Engineer: A phenylalanine sits on a strand of our target, among valines and isoleucines and two places along from an aspartate. The protein is a translation elongation factor EFTu-like domain-containing protein from Virgisporangium, possibly just one domain of it, and the binder is a nanobody.

Target: MRGDHAAIVVGVGLFKRRSQELFSIPEPAAPQSAGFRLVVSDVFVIAQRGTVVTGTVEAGVLAMGARVTIERAGRPPLTAEVAAIEMVRRTVRSAAAGDSIGLLFKGLARGEVTAGDVVRT

Starting nanobody: QVQLQESGGGLVQAGGSLRLSCAASGSIDNDYTVGWYRQAPGKLRELVAAIQGPDMKLYADSVKGRFTISRDNAKNTVYLQMNSLKAEDTAVYYCNARRYRRGTLTEYWGQGTQVTVSS

The two are predicted to dock like this:
């Protein structure tokens, strides 16, 4: 009984995840993204991998796994999840203002994003 | 207007190498993203490699470690070094250059060069 009541490790770590997922806590803390803005420079569809959207970060910070809004001229905004962040010669877990990056999206079809669209949070 | 001309294609044995060149008739500066695409009969055109700015490079998973894209801005030329070629690399290879500036997308395509890899 005493050790079970001190299941704090599971409760704390899992509580944070469980509270965020089960008790209406917003998106898990792993996606640390606020004020992010990137204007799309180019879009690449890579067979069996997904769509890579490239640009230079104008503002804010974006983490892998974040959900973003993609603003599109004359079309409804999209919501998509960032599956990977590519930088010069490496994959990173986050990107910040001034970085030139590629964002991998798994669920975007060809033509859903074009140069000039805005990726933001 | 910029015109793109591919060269360096041909017939090569499996395991061999080719170097493709994409020469531009006008200035292709670092604002342009230059890419190599390929299309095999009956298949959709697919990205092979791209270079954005001076050093951001992307590769299809099927060619990583075998192909290298590089850019020589002084010569207005982009290269694709293709090593360890396989039969499945057989396709027409197209050069593409794109730039987004002030709300305008500018895009050029070459006419393509055939690469045939024999076993």
């Amino acid at each position: 009984m005493r050790g079970d009541h001190a299941a704090i490790v599971v409760g704390v770590g899992l509580f944070k995840r469980r509270s965020q997922e089960l008790f209406s806590i917003p998106e898990p803390a792993a996606p640390q993204s606020a004020g992010f803005r990137l204007v799309v420079s180019d879009v690449f569809v890579i067979a069996q991998r997904g769509t890579v959207v490239t640009g230079t970060v104008e503002a804010g910070v974006l983490a892998m796994g974040a959900r973003v809004t993609i603003e599109r001229a004359g079309r409804p905004p999209l919501t998509a999840e960032v599956a990977a962040i590519e930088m010069v010669r490496r994959t990173v877990r986050s990107a910040a203002a001034g970085d030139s990056i590629g964002l991998l999206f798994k669920g975007l079809a060809r033509g859903e994003v074009t140069a000039g669209d805005v990726v933001r949070t | 207007q910029v015109q793109l001309q591919e060269s360096g294609g041909g017939l090569v044995q499996a395991g061999g190498s080719l170097r493709l060149s994409c020469a531009a008739s006008g200035s292709i500066d670092n604002d342009y993203t230059v890419g190599w695409y390929r299309q095999a009969p009956g298949k959709l055109r697919e990205l092979v490699a791209a270079i954005q700015g001076p050093d951001m490079k992307l590769y299809a998973d099927s060619v990583k470690g075998r192909f290298t894209i590089s850019r020589d801005n002084a010569k207005n030329t982009v290269y694709l070094q293709m090593n360890s070629l396989k039969a499945e690399d057989t396709a027409v290879y197209y050069c593409n250059a794109r730039r987004y500036r002030r709300g305008t997308l500018t895009e050029y395509w070459g006419q393509g060069t055939q690469v045939t890899v024999s076993s």

Analyst: Structures and binding effects here are all predictions, since none of these binders has been made or tested. Numbering runs sequentially along each chain, without an antibody scheme. Each design is compared with the best so far, called the reference.

Engineer: What does Q52Y/Y100H do, in the binder's CDR2 and CDR3?

Analyst: The starting nanobody has no reliable placement, so Gln52 and Tyr100 have no assignable contacts. With both replacements, predicted binding is improved, and this becomes the reference. Tyr52 rests on the target's Thr54, and His100 on its Ala115. The new ring at 52 may supply useful packing surface, but this design cannot separate the two effects.

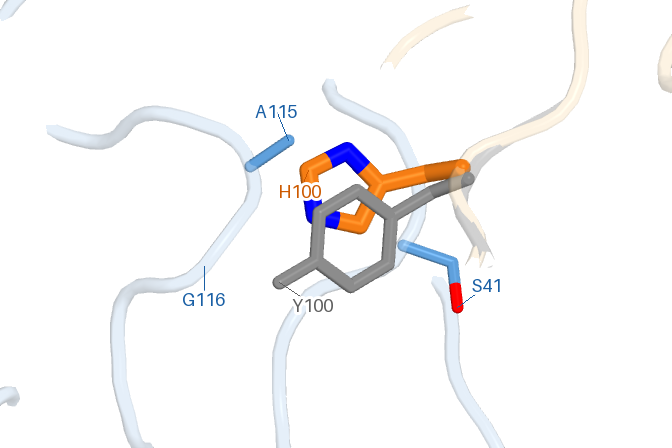
Y100H near target Ser41, Ala115 and Gly116, with the old binder laid onto the new pose, the old side chain gray, the new orange and target residues blue. In every panel, a dashed line is a polar contact in that particular model; some don't hold up in repeat predictions, and the text doesn't count them.

Engineer: And M56I, in CDR2?

Analyst: Met56 lies against the target's Met87, Val88 and Ile101. The design is predicted to bind far worse and has no dependable pose. Isoleucine is also hydrophobic, so the patch probably suits methionine's flexible, unbranched shape.

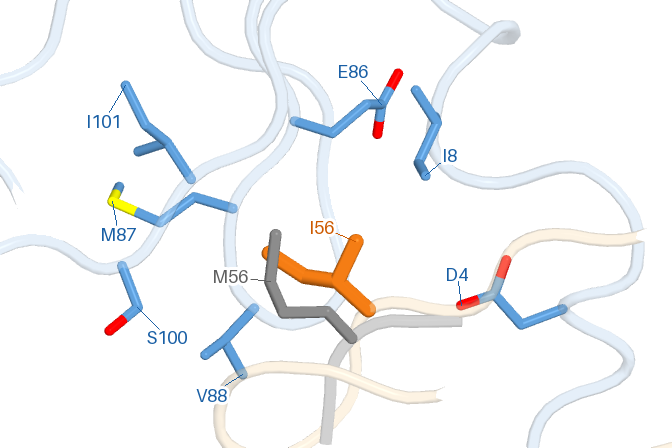
M56I with target Glu86, Met87, Val88 and Ile101 among the residues drawn.

Engineer: What about Y59F, further along CDR2?

Analyst: Tyr59 only grazes the target's Ile46 and Arg49. Predicted binding is essentially unchanged, so the reference stays. Phenylalanine makes the same light contacts, suggesting that the hydroxyl contributes little.

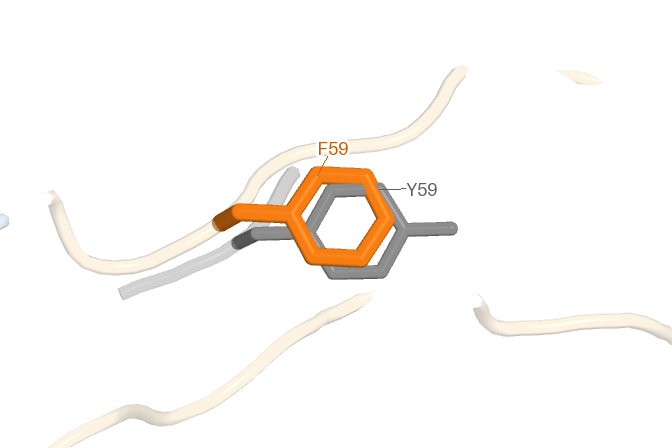
Y59F, with no target residue close enough to be drawn.

Engineer: How does Y52L/D55S fare?

Analyst: In CDR2, Tyr52 packs against the target's Thr54, and Asp55 forms a salt bridge with its Arg89. The pair comes out far behind in the prediction, with no trustworthy placement. An aromatic ring and a negative charge disappear together, and either loss could be responsible.

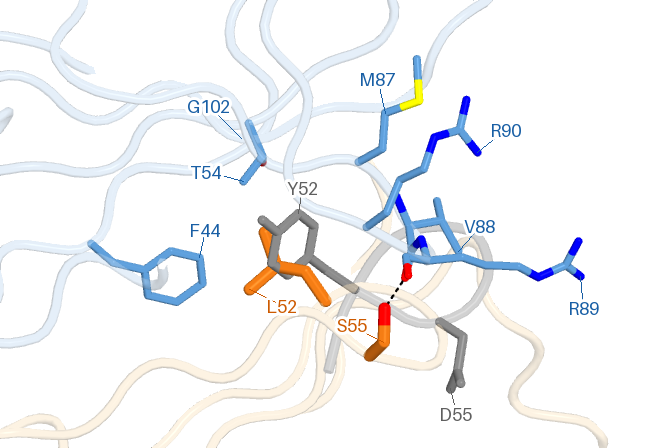
Y52L/D55S with target Phe44, Thr54 and Arg89 among the residues drawn.

Engineer: Suppose the binder takes Y59E.

Analyst: That replaces the tyrosine skimming the target's Ile46 and Arg49. Predicted binding is reduced, and the pose becomes uncertain. Such faint contacts hardly explain it, though the ring might support the nanobody's own structure.

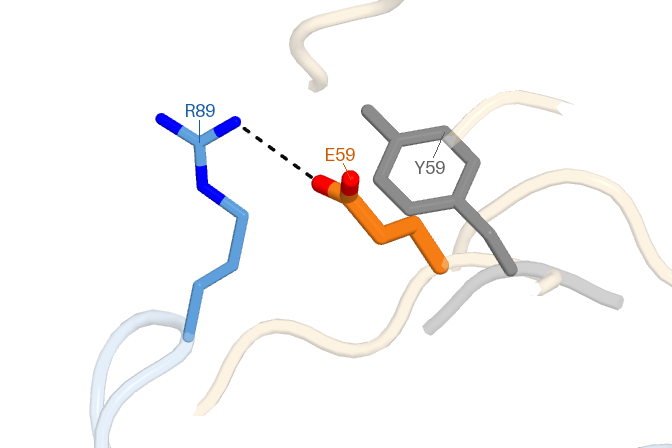
Y59E with target Arg89.

Engineer: What happens with M56Y?

Analyst: This exchanges the methionine on the target's Met87, Val88 and Ile101 for a ring. The design is predicted to bind worse and cannot be placed reliably. A rigid tyrosine, like a branched isoleucine, may be unable to follow the surface as methionine does.

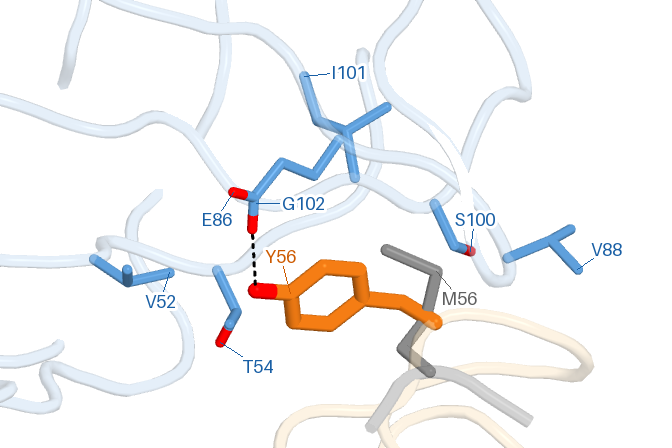
M56Y with target Glu86, Val88 and Ile101 among the residues drawn.

Engineer: And R98K, in CDR3?

Analyst: Arg98 makes a salt bridge with the target's Asp42. The design comes out about level in the prediction and is not carried forward. Lys98 only brushes the target's Asp42 and Val43, so that particular bridge seems dispensable, perhaps because a positive charge remains nearby.

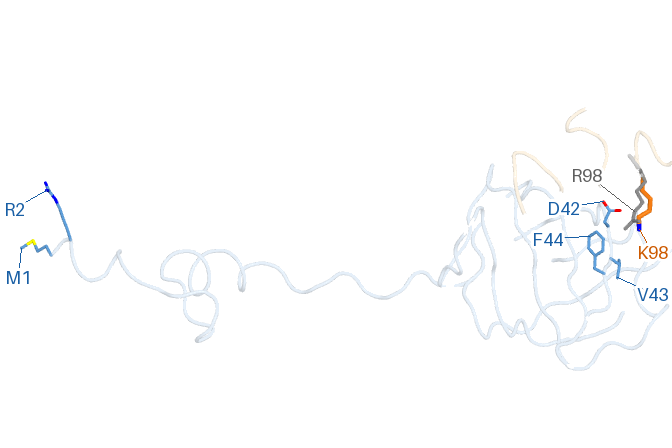
R98K with target Asp42, Val43 and Phe44 among the residues drawn.

Engineer: What does L58W do?

Analyst: Leu58, in CDR2, sits on a hydrophobic cluster of the target's Phe44, Ile46 and Val52. Predicted binding is sharply reduced, and no convincing pose emerges. Tryptophan is probably too bulky for the space leucine fills.

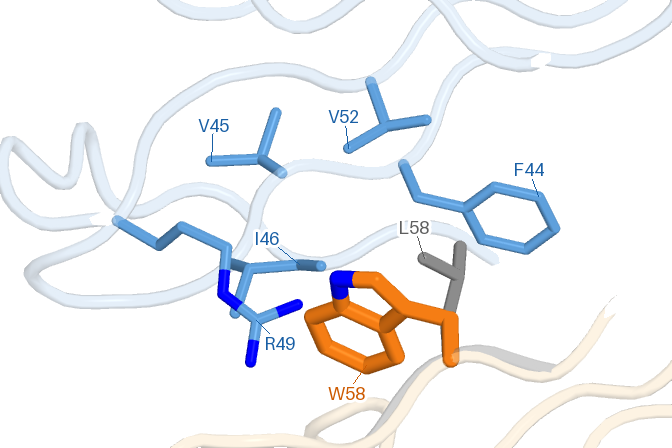
L58W laid onto the reference pose, near target Phe44, Val45, Ile46, Arg49 and Val52.

Engineer: How about P54Q/Y59F?

Analyst: The binder's Pro54, in CDR2, touches the target's Ser100, while Tyr59 has its glancing contacts with target Ile46 and Arg49. This design is predicted to bind much worse, with no settled pose. Y59F alone was neutral, so suspicion falls on losing the proline, whose ring may hold the loop in shape.

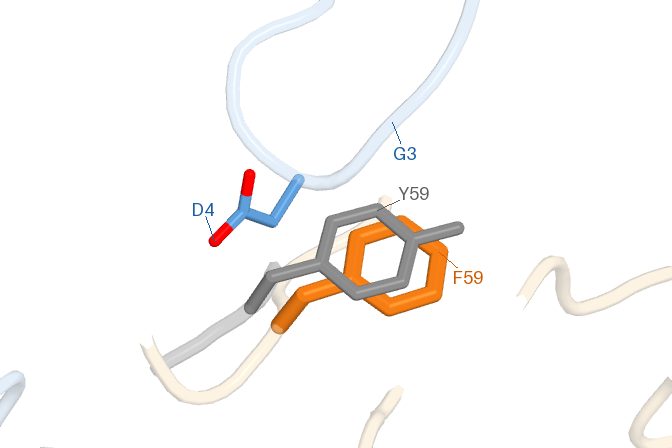
The Y59F replacement of P54Q/Y59F, with target Gly3 and Asp4.

Engineer: What comes of A50I?

Analyst: Ala50, at the start of CDR2, contacts the target's Phe44. Predicted binding is about the same, and the reference stands. Ile50 still meets Phe44, but the binder's Leu58 loses that contact. Its Thr33 also gives up packing and a hydrogen bond with target Asp42, while its His100 gains both. The extra bulk appears to rearrange contacts without net benefit.

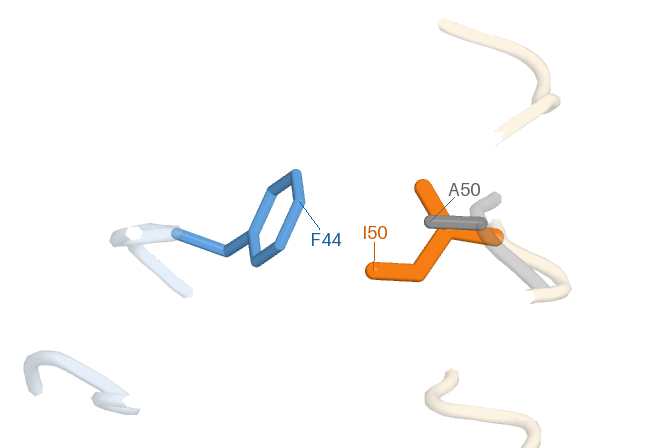
A50I with target Phe44.

Engineer: And L58E/H100Q?

Analyst: Leu58 covers the target's Phe44, Ile46 and Val52, and His100 touches its Ala115. The design falls far behind in the prediction and lacks a credible pose. Burying a charge against hydrophobic side chains is a plausible cause, but the replacement at 100 may contribute too.

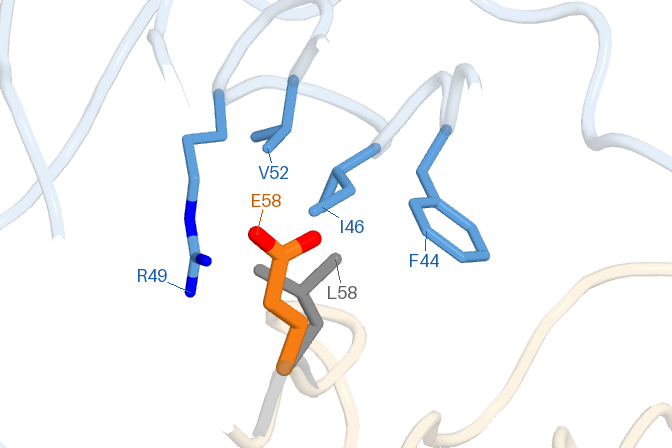
The L58E replacement of L58E/H100Q laid onto the reference pose, near target Phe44, Ile46, Arg49 and Val52.

Engineer: What about D55T on its own?

Analyst: Asp55 is the binder's salt-bridge partner for target Arg89. Predicted binding is reduced, and the placement is unreliable. Threonine is polar but neutral, which suggests that the charge matters.

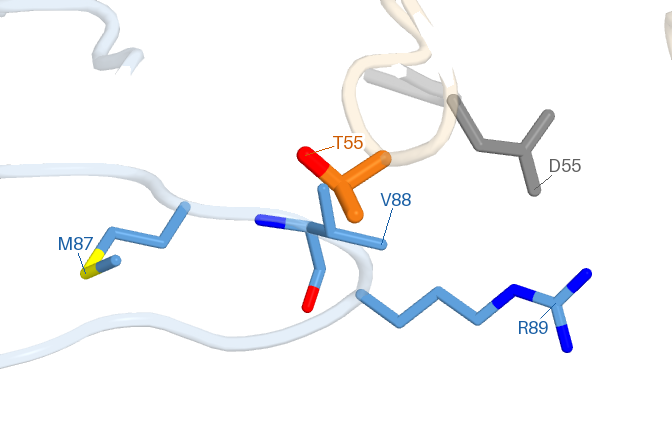
D55T laid onto the reference pose, near target Met87, Val88 and Arg89.

Engineer: How does Y59R compare?

Analyst: Again the old tyrosine is only just within reach of the target's Ile46 and Arg49. The design is predicted to bind worse, without a clear pose. Both charges now fare poorly where phenylalanine is tolerated, pointing to a preference for a ring that the contacts do not explain.

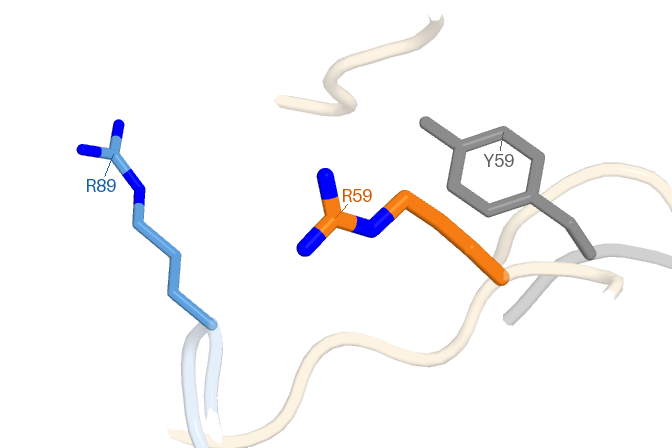
Y59R with target Arg89.

Engineer: And R98E?

Analyst: This reverses the charge of the arginine paired with the target's Asp42. It comes out behind in the prediction, with its position on the target in doubt. Glutamate would be expected to repel the aspartate, whereas arginine and lysine both complement it.

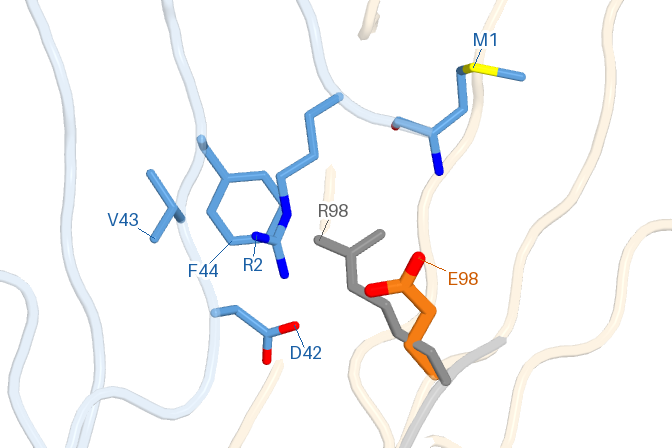
R98E laid onto the reference pose, with target Asp42, Val43 and Phe44 among the residues drawn.

Engineer: What does D55I give?

Analyst: A hydrophobic side chain replaces the aspartate that pairs with the target's Arg89. Predicted binding is reduced, and no firm pose remains. Like threonine, isoleucine lacks the negative charge, though the branching they share could also strain the loop.

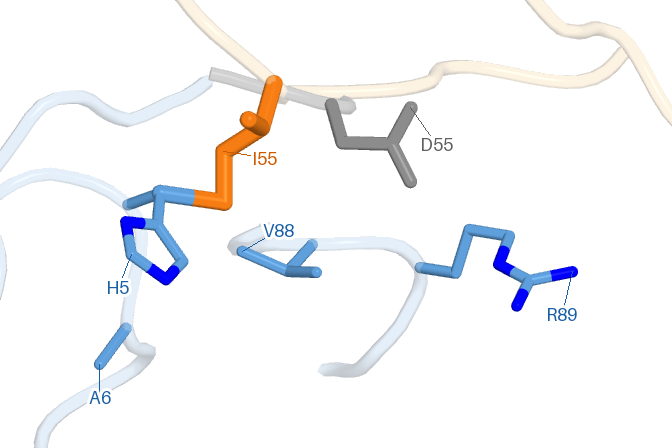
D55I with target His5, Ala6, Val88 and Arg89.

Engineer: What about T33S, in CDR1?

Analyst: Thr33 hydrogen-bonds to the target's Asp42 and packs against both that residue and Phe44. The design is predicted to bind far better and becomes the reference, retaining Q52Y/Y100H. Ser33 keeps the hydrogen bond and packing with Asp42 but leaves Phe44, which the binder's Tyr52 now reaches. Removing a methyl group may let the two aromatic rings settle together while preserving the useful hydroxyl.

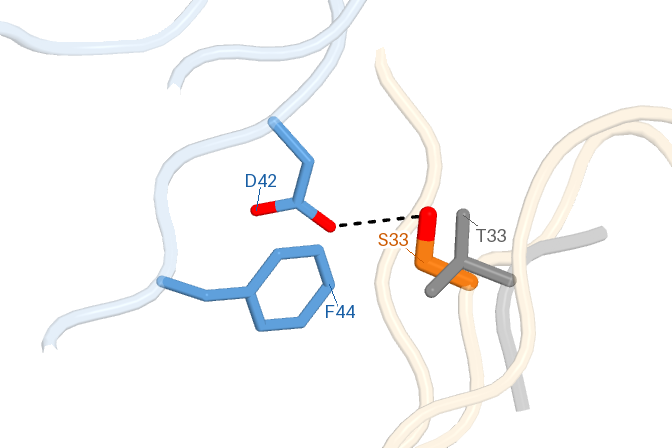
T33S with target Asp42 and Phe44.

Engineer: And H100Y, restoring the original CDR3 residue?

Analyst: In the current reference, His100 lies against the target's Ala115 and Gly116. Predicted binding is improved, making this the new reference. Tyr100 keeps those contacts and extends to the target's Ser41, while the binder's Pro54 picks up target Val88. The larger ring probably covers this patch of small residues better. It also suggests that Q52Y drove the first gain, although that comparison was made without Ser33.

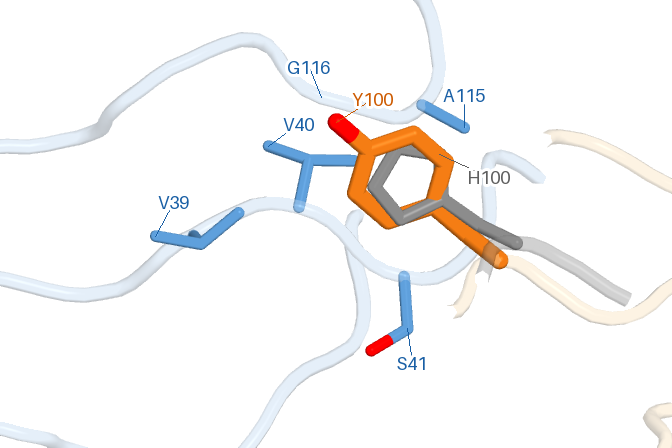
H100Y with target Val39, Val40, Ser41, Ala115 and Gly116.

Engineer: How does S33L/P54D fare?

Analyst: Ser33 hydrogen-bonds to the target's Asp42 and, in this reference, packs against both Asp42 and Phe44. The binder's Pro54 rests on target Val88 and Ser100. The design comes out far behind in the prediction and has no dependable placement. Leucine removes the hydroxyl and may crowd the site, while aspartate trades the proline ring for a charge. Their shares cannot be separated.

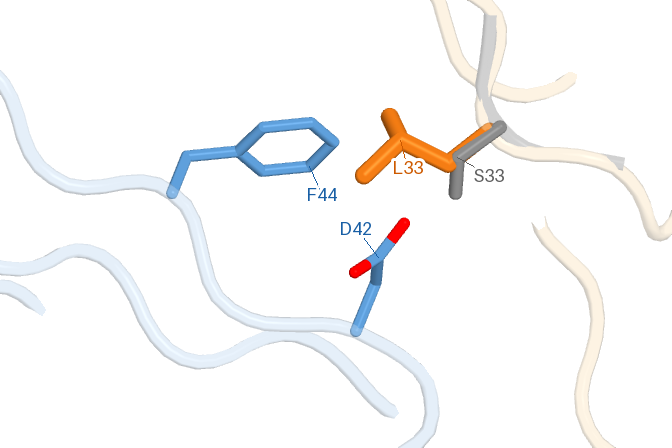
The S33L replacement of S33L/P54D laid onto the reference pose, near target Asp42 and Phe44.

Engineer: Which design is best overall?

Analyst: The one carrying T33S/Q52Y, with position 100 back to tyrosine. It is predicted to bind far better than the start, and its interface is modelled with confidence.

Final nanobody: QVQLQESGGGLVQAGGSLRLSCAASGSIDNDYSVGWYRQAPGKLRELVAAIYGPDMKLYADSVKGRFTISRDNAKNTVYLQMNSLKAEDTAVYYCNARRYRRGTLTEYWGQGTQVTVSS

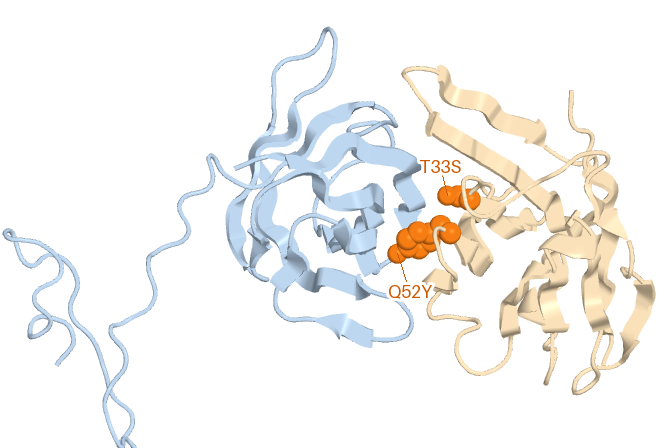
The whole final complex, with the target pale blue, the binder pale orange and side chains that differ from the start as orange spheres.

Engineer: So what does this target want from a binder?

Analyst: The predictions favor closely fitted hydrophobic packing around the target's Phe44, supplied by the binder's Leu47, Ala50, Tyr52 and Leu58. They favor a ring at 52, which also covers target Thr54, and a medium aliphatic side chain at 58. Beside these, binder position 33 does best with a small hydroxyl residue that can hydrogen-bond to target Asp42.

Elsewhere on the binder, they favor flexible Met56 against the target's Glu86, Met87, Val88 and Ile101, Pro54 against its Val88 and Ser100, and Tyr100 over its Ser41, Ala115 and Gly116. Charges should be complementary, with aspartate at 55 for target Arg89 and arginine or lysine at 98 for target Asp42. The binder's Asp61 also pairs with target Arg49, and its Lys57 lies near the like charge of target Arg89, but neither was varied.

The predictions argue against branching or a ring at binder position 56, great bulk at 58, either charge at 59, an acid at 98 and losing the acid at 55. A charge at 58, leucine at 33 and replacing Tyr52 or Pro54 also look unfavorable, though that evidence comes only from paired replacements.